# Side-chain swaps in a minibinder against THEM4

The target was the acyl-coenzyme A thioesterase THEM4 from Malacalcyonacea.

Target sequence: MEDGALQFDKCSKEFVALFNQLSKMGSDWSVISIKDPRISRPSDGSRSFINAVEPEKLFQYVFFENTKLQCVKAVVQFGLYTRGPVGHVHGGAIATILDIAMAQCAGNGSVTVNLNIEYKRAVPLNTTTLVEAKIDKIEGRKMFLSAAVKSVDSCQIYSTATSIFVIPKSKASL

Starting binder sequence: MTAEELLKKMEEVKEEYEEEMEEVEEKIKKAKNEETKEAYESFAKFLEYSFLRTIDRLDLALIAQIEKEKRRQ

Predicted complex (target, then binder):
């Protein structure tokens, strides 16, 4: 693992508990390999901002996928560097996690064309959350998705999202 | 991808897996409580499963690509 890789020792008790719970969902569920091509060090000097600092300071996460159901569930902890309003997670950090979760559903090579978010309840810093995303329908190269950020027990919804992802027609610039 | 590029990718996947698994196994040995140990053990199983699926898919692609390249020669 690279520096700043996920370490359960540095996660909250709620994170570890939710991860262990999600690990028991059955054989149709698997962990998504987090081999983002942007984590490598391409010659243009670019890097992924979601992994720019230690995960415990920014985003700690594990995504589980179920390809038969076309959905993703994740445990996500928002660290201190996600701060927007005092004591709470920035709306942009919430948006980033929702976009990533839906991108995992949409699959490699897809790009976000539209992201619509409803912020229902502020997320305190260092909060562990359950994130869920699914494909609602596919029309040609367009995929329509929905997602939510919830409390670990699923009793409260922090935010919801819908999105459109597209697989480009062989255009290298995308 | 060419057959040669698929082979190179398979080797990269194996090396990445071995490095990551070695680190996870060390974390299992050093885990301070049962919940954390369980999490690392589950994660190790997911890593192995993901690796085997990836290698299986690449191996099938490699076999198909080798046959394709032979027919065109």
């Amino acid at each position: 693992m690279e520096d700043g890789a996920l370490q359960f020792d540095k996660c909250s008790k709620e994170f570890v508990a939710l991860f262990n719970q999600l690990s028991k969902m059955g054989s149709d569920w698997s962990v998504i390999s987090i081999k983002d091509p942007r984590i490598s060090r391409p010659s243009d000097g670019s890097r992924s901002f979601i992994n720019a600092v230690e995960p415990e300071k920014l985003f700690q996460y594990v995504f589980f996928e179920n390809t038969k159901l076309q959905c993703v569930k994740a445990v996500v902890q928002f660290g201190l560097y996600t701060r927007g309003p005092v004591g709470h997670v920035h709306g942009g950090a919430i948006a980033t996690i929702l976009d990533i979760a839906m991108a995992q559903c949409a699959g490699n090579g897809s790009v976000t064309v539209n992201l619509n978010i409803e912020y229902k309840r502020a997320v305190p810093l260092n909060t562990t959350t359950l994130v869920e995303a699914k494909i609602d329908k596919i029309e040609g190269r367009k995929m329509f998705l929905s997602a939510a950020v919830k409390s670990v027990d699923s009793c409260q919804i922090y935010s919801t999202a819908t999105s459109i992802f597209v697989i480009p027609k062989s255009k290298a610039s995308l | 991808m060419t057959a040669e590029e698929l082979l190179k990718k398979m080797e990269e996947v194996k090396e990445e897996y071995e490095e990551e698994m070695e680190e996870v196994e060390e974390k299992i040995k050093k885990a301070k409580n049962e919940e954390t140990k369980e999490a690392y053990e589950s994660f190790a199983k997911f890593l192995e499963y993901s690796f085997l699926r990836t290698i299986d898919r690449l191996d099938l692609a490699l076999i198909a690509q080798i046959e394709k390249e032979k027919r065109r020669q």

All structures and outcomes here are computed predictions, with no measurement behind them.

## Trial 1: A to D at position 39

A39, in the binder's second helix, lay against the target's F8 and F19, and its backbone hydrogen-bonded to the target's N20. The swap to D left a far weaker binder in the prediction, and the starting design was kept. The variant could not be placed reliably on the target. Burying a carboxylate against aromatic rings probably cost too much, in both space and lost hydration.

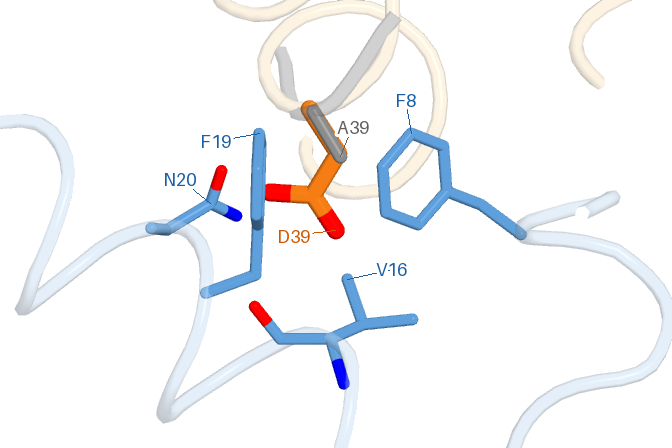
A to D at position 39, laid onto the earlier design's pose, with the old side chain gray, the new one orange and target residues F8, V16, F19 and N20 blue. In every panel, a dashed line is a polar contact in that particular model; some don't hold up in repeat predictions, and the text doesn't count them.

## Trial 2: E to D at position 35

The binder's E35, near the start of the second helix, hydrogen-bonded through its backbone to the target's N20. Swapping it for D made no real difference to predicted binding, and E stayed. D35 kept the bond, as might be expected when a contact uses the main chain and the charge is unchanged.

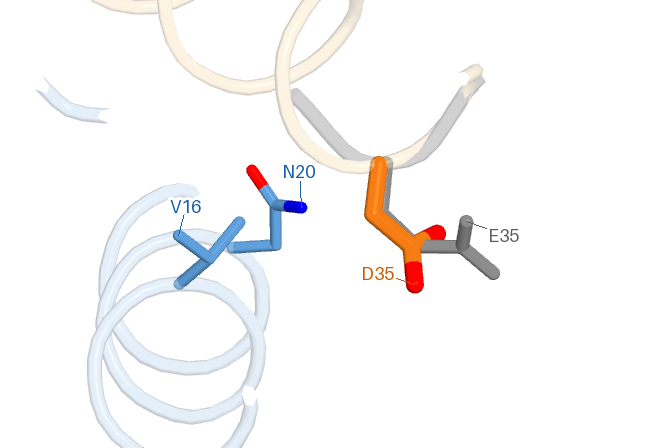
E to D at position 35, with target residues V16 and N20.

## Trial 3: A to M at position 39

This swap put a long, nonpolar side chain where the binder's A39 met the target's F8, F19 and N20. With M, predicted binding came out far weaker than for the best design so far, and the swap was dropped. No dependable binding arrangement emerged. Since charged D and hydrophobic M both fared badly, the likely constraint was size, with room for little more than a methyl group.

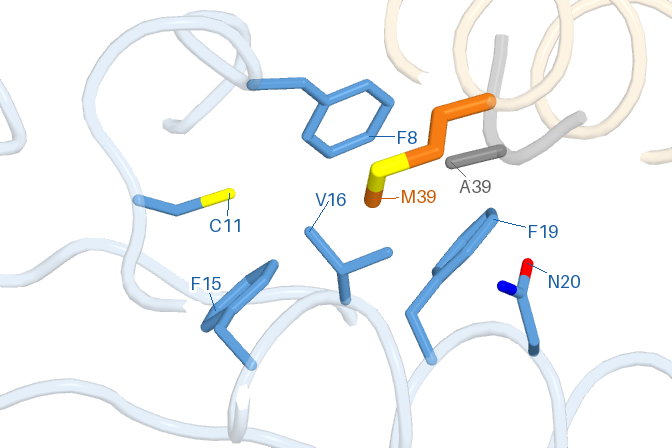
A to M at position 39, with target residues F8, C11, F15, V16, F19 and N20.

## Trial 4: E to G at position 20

E20, in the binder's first helix, had no lasting contact with the target. The G variant was predicted to be on par with the best design so far and was not adopted. G20 made no regular contact either. Glycine tends to destabilize helices, but any such cost did not show here.

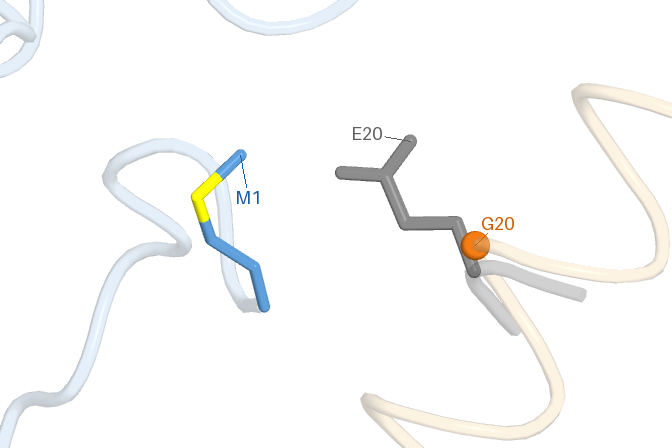
E to G at position 20, with target residue M1.

## Trial 5: S to T at position 42

The binder's S42, in the second helix, rested against the target's F19. With T there, the binder was expected to bind far less avidly than the best design so far, so S stayed.

T42 still touched F19, but the binder shifted on the target. Its E20 gained hydrogen bonds to the target's S33 and the backbone of I34, and its F43 reached V62. Meanwhile, its E35 and E38 lost hold of the target's N20, and the salt bridge from E38 to K24 broke. The extra methyl group probably did not fit, displacing the helix in a way the new contacts could not repay.

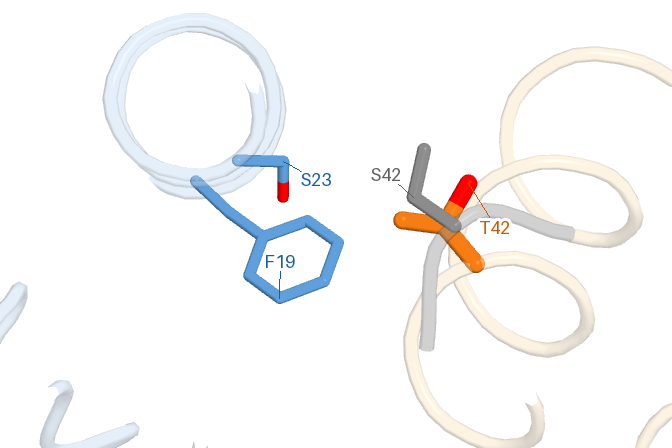
S to T at position 42, with target residues F19 and S23.

## Trial 6: E to D at position 16

E16, in the binder's first helix, formed a salt bridge with K35 in a target loop. The swap to D left an equally good binder by prediction and was not carried forward. The shorter side chain lost the bridge and found no regular partner. The ion pair apparently contributed little, as is common when water competes for both charges.

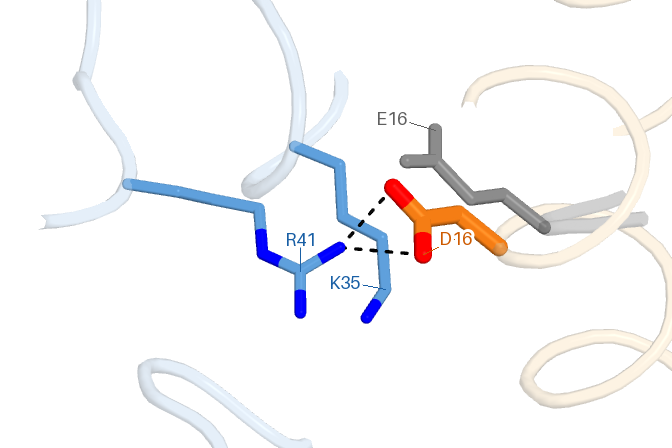
E to D at position 16, with target residues K35 and R41.

## Trial 7: E to K at position 35

This swap reversed the charge of the binder's E35, whose backbone bonded to the target's N20. It made the modelled binder bind far worse and was discarded. The variant had no trustworthy placement on the target.

A backbone bond alone does not explain why D was tolerated and K was not. Charge may: a positive residue is less favorable at the start of a helix, and it might also be repelled by the target's K24, a turn beyond N20.

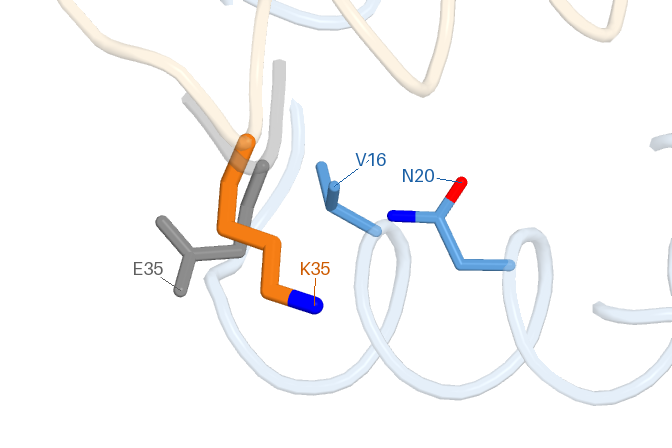
E to K at position 35, laid onto the earlier design's pose, with target residues V16 and N20.

## Trial 8: F to A at position 46

The binder's F46, in the second helix, touched the target's helical S23, loop residues S30 and V31, and F64 on a strand. With A, computed binding came out far weaker than for the best design so far, and F was retained. The variant could not be positioned with any certainty. The ring probably served as an anchor, filling a space between these structural elements that a methyl group would leave empty.

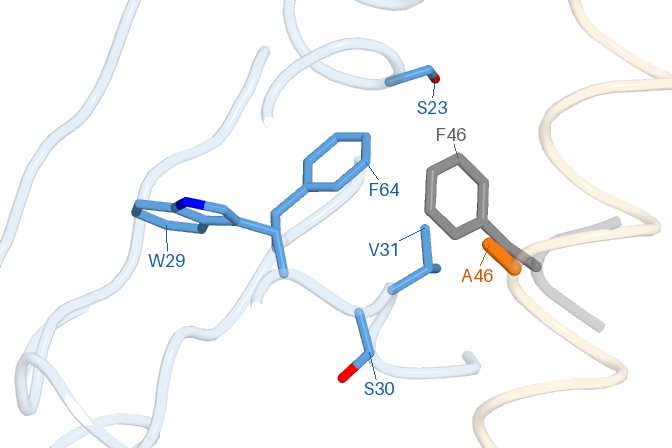
F to A at position 46, with target residues S23, W29, S30, V31 and F64.

## Trial 9: Y to I at position 40

The binder's Y40, also in the second helix, lay against the target's Q7 and F8 and hydrogen-bonded to D9 and the backbone of F8. The I variant was predicted to be far looser than the best design so far and was set aside. Its placement was unreliable. Isoleucine offers neither a flat ring nor a hydroxyl, and either loss, or both, could have been responsible.

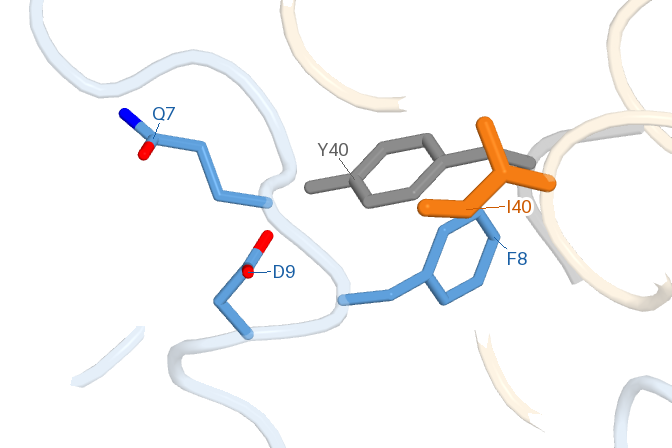
Y to I at position 40, laid onto the earlier design's pose, with target residues Q7, F8 and D9.

## Trial 10: E to Q at position 38

E38, in the binder's second helix, leaned on the target's N20 and formed a salt bridge with K24. The binder with Q was expected to bind about as avidly as the best design so far, and E stayed. Q38, similar in length but neutral, kept the N20 contact without the bridge, suggesting that the charge was dispensable.

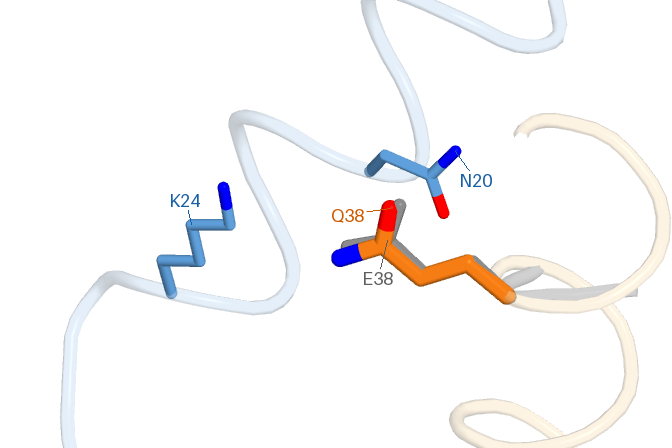
E to Q at position 38, with target residues N20 and K24.

## Trial 11: Y to K at position 49

The binder's Y49, further along the second helix, sat against S30 in a target loop. The swap to K left a stronger binder in the prediction, and this became the best design so far.

K49 hydrogen-bonded to the backbone of the target's S27 and W29, and the binder's R53 gained a salt bridge with the target's E65. A flexible side chain ending in an ammonium group probably suited the loop's backbone carbonyls better than an aromatic ring did.

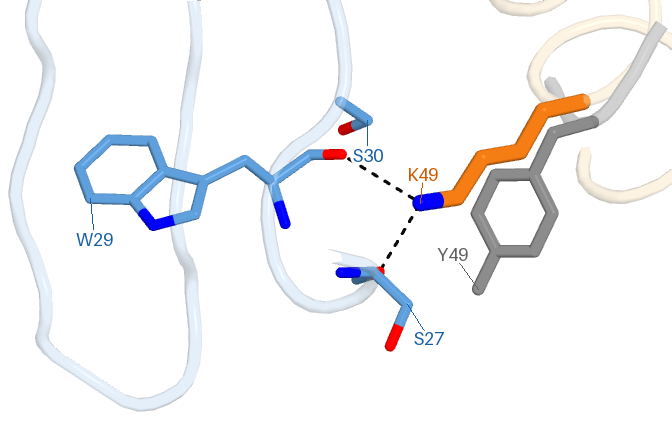
Y to K at position 49, with target residues S27, W29 and S30.

## Trial 12: E to R at position 19

In the design now carrying K49, the first-helix residue E19 had no persistent target partner. Swapping it for R made the binder bind no differently in the model, and E remained. R19 found no such partner either, which probably explains why the charge reversal was tolerated.

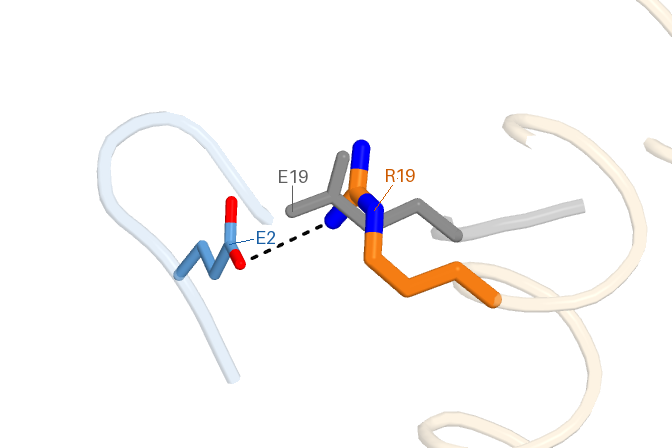
E to R at position 19, with target residue E2.

## Trial 13: F to L at position 43

The binder's F43, in the second helix, touched the target's F8 and F19. With L, predicted binding came out about equal to that of the best design so far, and F was kept. L43 held on to F8 but lost F19. A smaller hydrophobic side chain appeared sufficient, with no strict need for a ring.

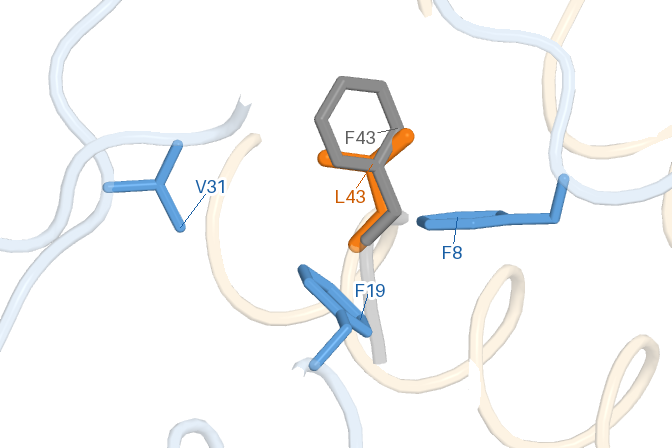
F to L at position 43, with target residues F8, F19 and V31.

## Trial 14: E to D at position 38

This swap shortened the binder's E38, the partner of the target's N20 and K24, while preserving its charge. The variant was predicted to be looser than the best design so far and was not kept.

D38 only grazed N20 and made no bridge to K24, and the binder's R53 lost its bridge to the target's E65. Because Q had also given up the K24 bridge without penalty, reach toward N20 probably mattered more than charge. Aspartate's poorer fit in helices may have contributed.

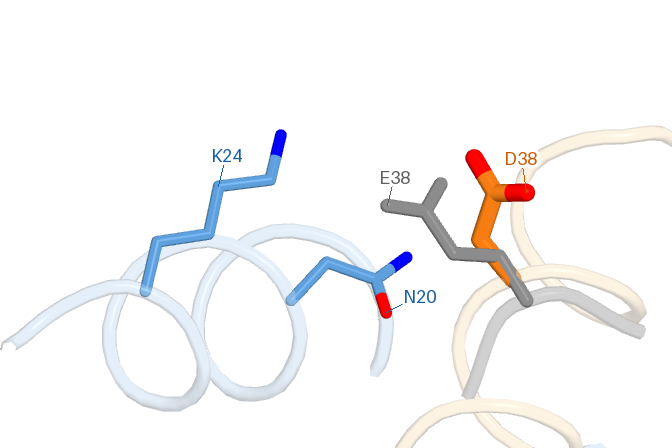
E to D at position 38, with target residues N20 and K24.

## Trial 15: E to Q at position 23

E23, in the binder's first helix, did not consistently touch the target. With Q, the binder was expected to bind as avidly as the best design so far, so E stayed. Q23 also lacked a regular contact, and its neutrality seemed immaterial at the fringe of the interface.

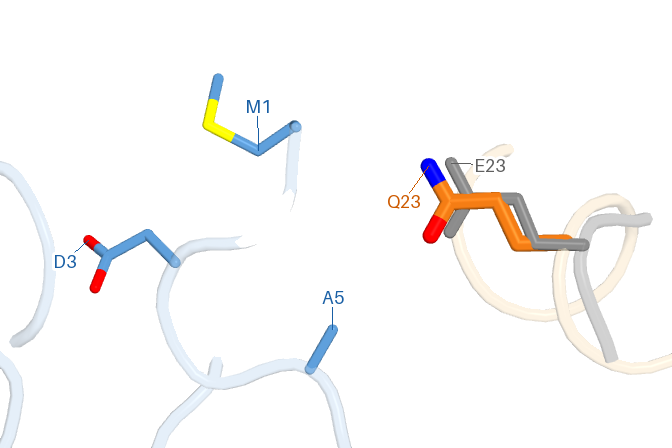
E to Q at position 23, with target residues M1, D3 and A5.

## Trial 16: S to N at position 50

The binder's S50, in the second helix, only brushed S33 in a target loop. The swap to N left a binder predicted to be stronger, and it was carried forward alongside K49.

N50 hydrogen-bonded to the backbone of the target's V31, which its longer amide side chain could probably reach more easily than serine's hydroxyl. The bridge from the binder's R53 to the target's E65 disappeared, so it was apparently not essential.

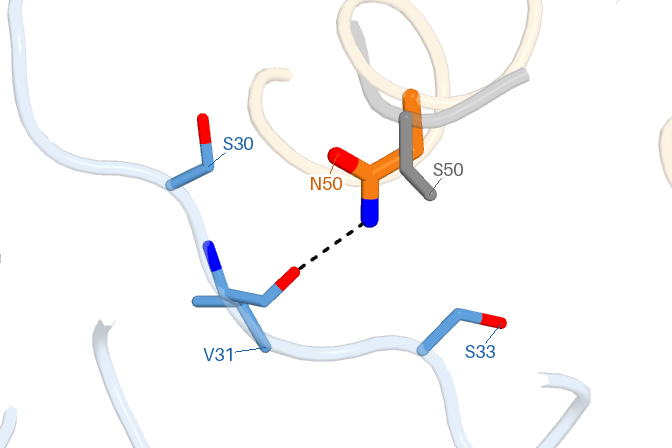
S to N at position 50, with target residues S30, V31 and S33.

## The resulting design

The best design overall combined Y to K at position 49 with S to N at position 50. It was predicted to bind far better than the starting design, through a confidently modelled interface. In that model, the binder's R53 also hydrogen-bonded to the target's S30, while its E23 touched M1 and its F43 reached L6.

Final binder sequence: MTAEELLKKMEEVKEEYEEEMEEVEEKIKKAKNEETKEAYESFAKFLEKNFLRTIDRLDLALIAQIEKEKRRQ

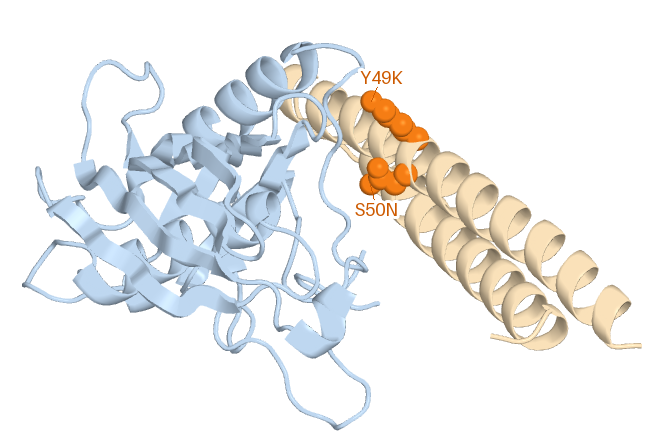
The whole final complex, with the target pale blue, the binder pale orange and the side chains that differ from the start as orange spheres.

## What this target wants from a binder

The predictions favored a binder whose second helix fitted closely against the target's F8 and F19. That called for small side chains at binder positions 39 and 42, A and S respectively, and a hydrophobic one at 43, either F or L. Around them, the models favored Y40 to combine packing with hydrogen bonds at the target's F8 and D9, and F46 to fill the space by V31 and F64.

Near the target's N20, the predictions favored an acidic residue at binder position 35 and the reach of E or Q at 38. Along the target loop from S27 to V31, they favored side chains able to hydrogen-bond to the backbone, as the binder's K49 and N50 did. Individual salt bridges seemed to matter little, and first-helix positions 16, 19, 20 and 23 tolerated the swaps tried.

The changes to avoid, by these predictions, were added bulk at 39 or 42, replacing the ring at 40 or 46 with a smaller aliphatic group, a positive charge at 35 and a shortened side chain at 38.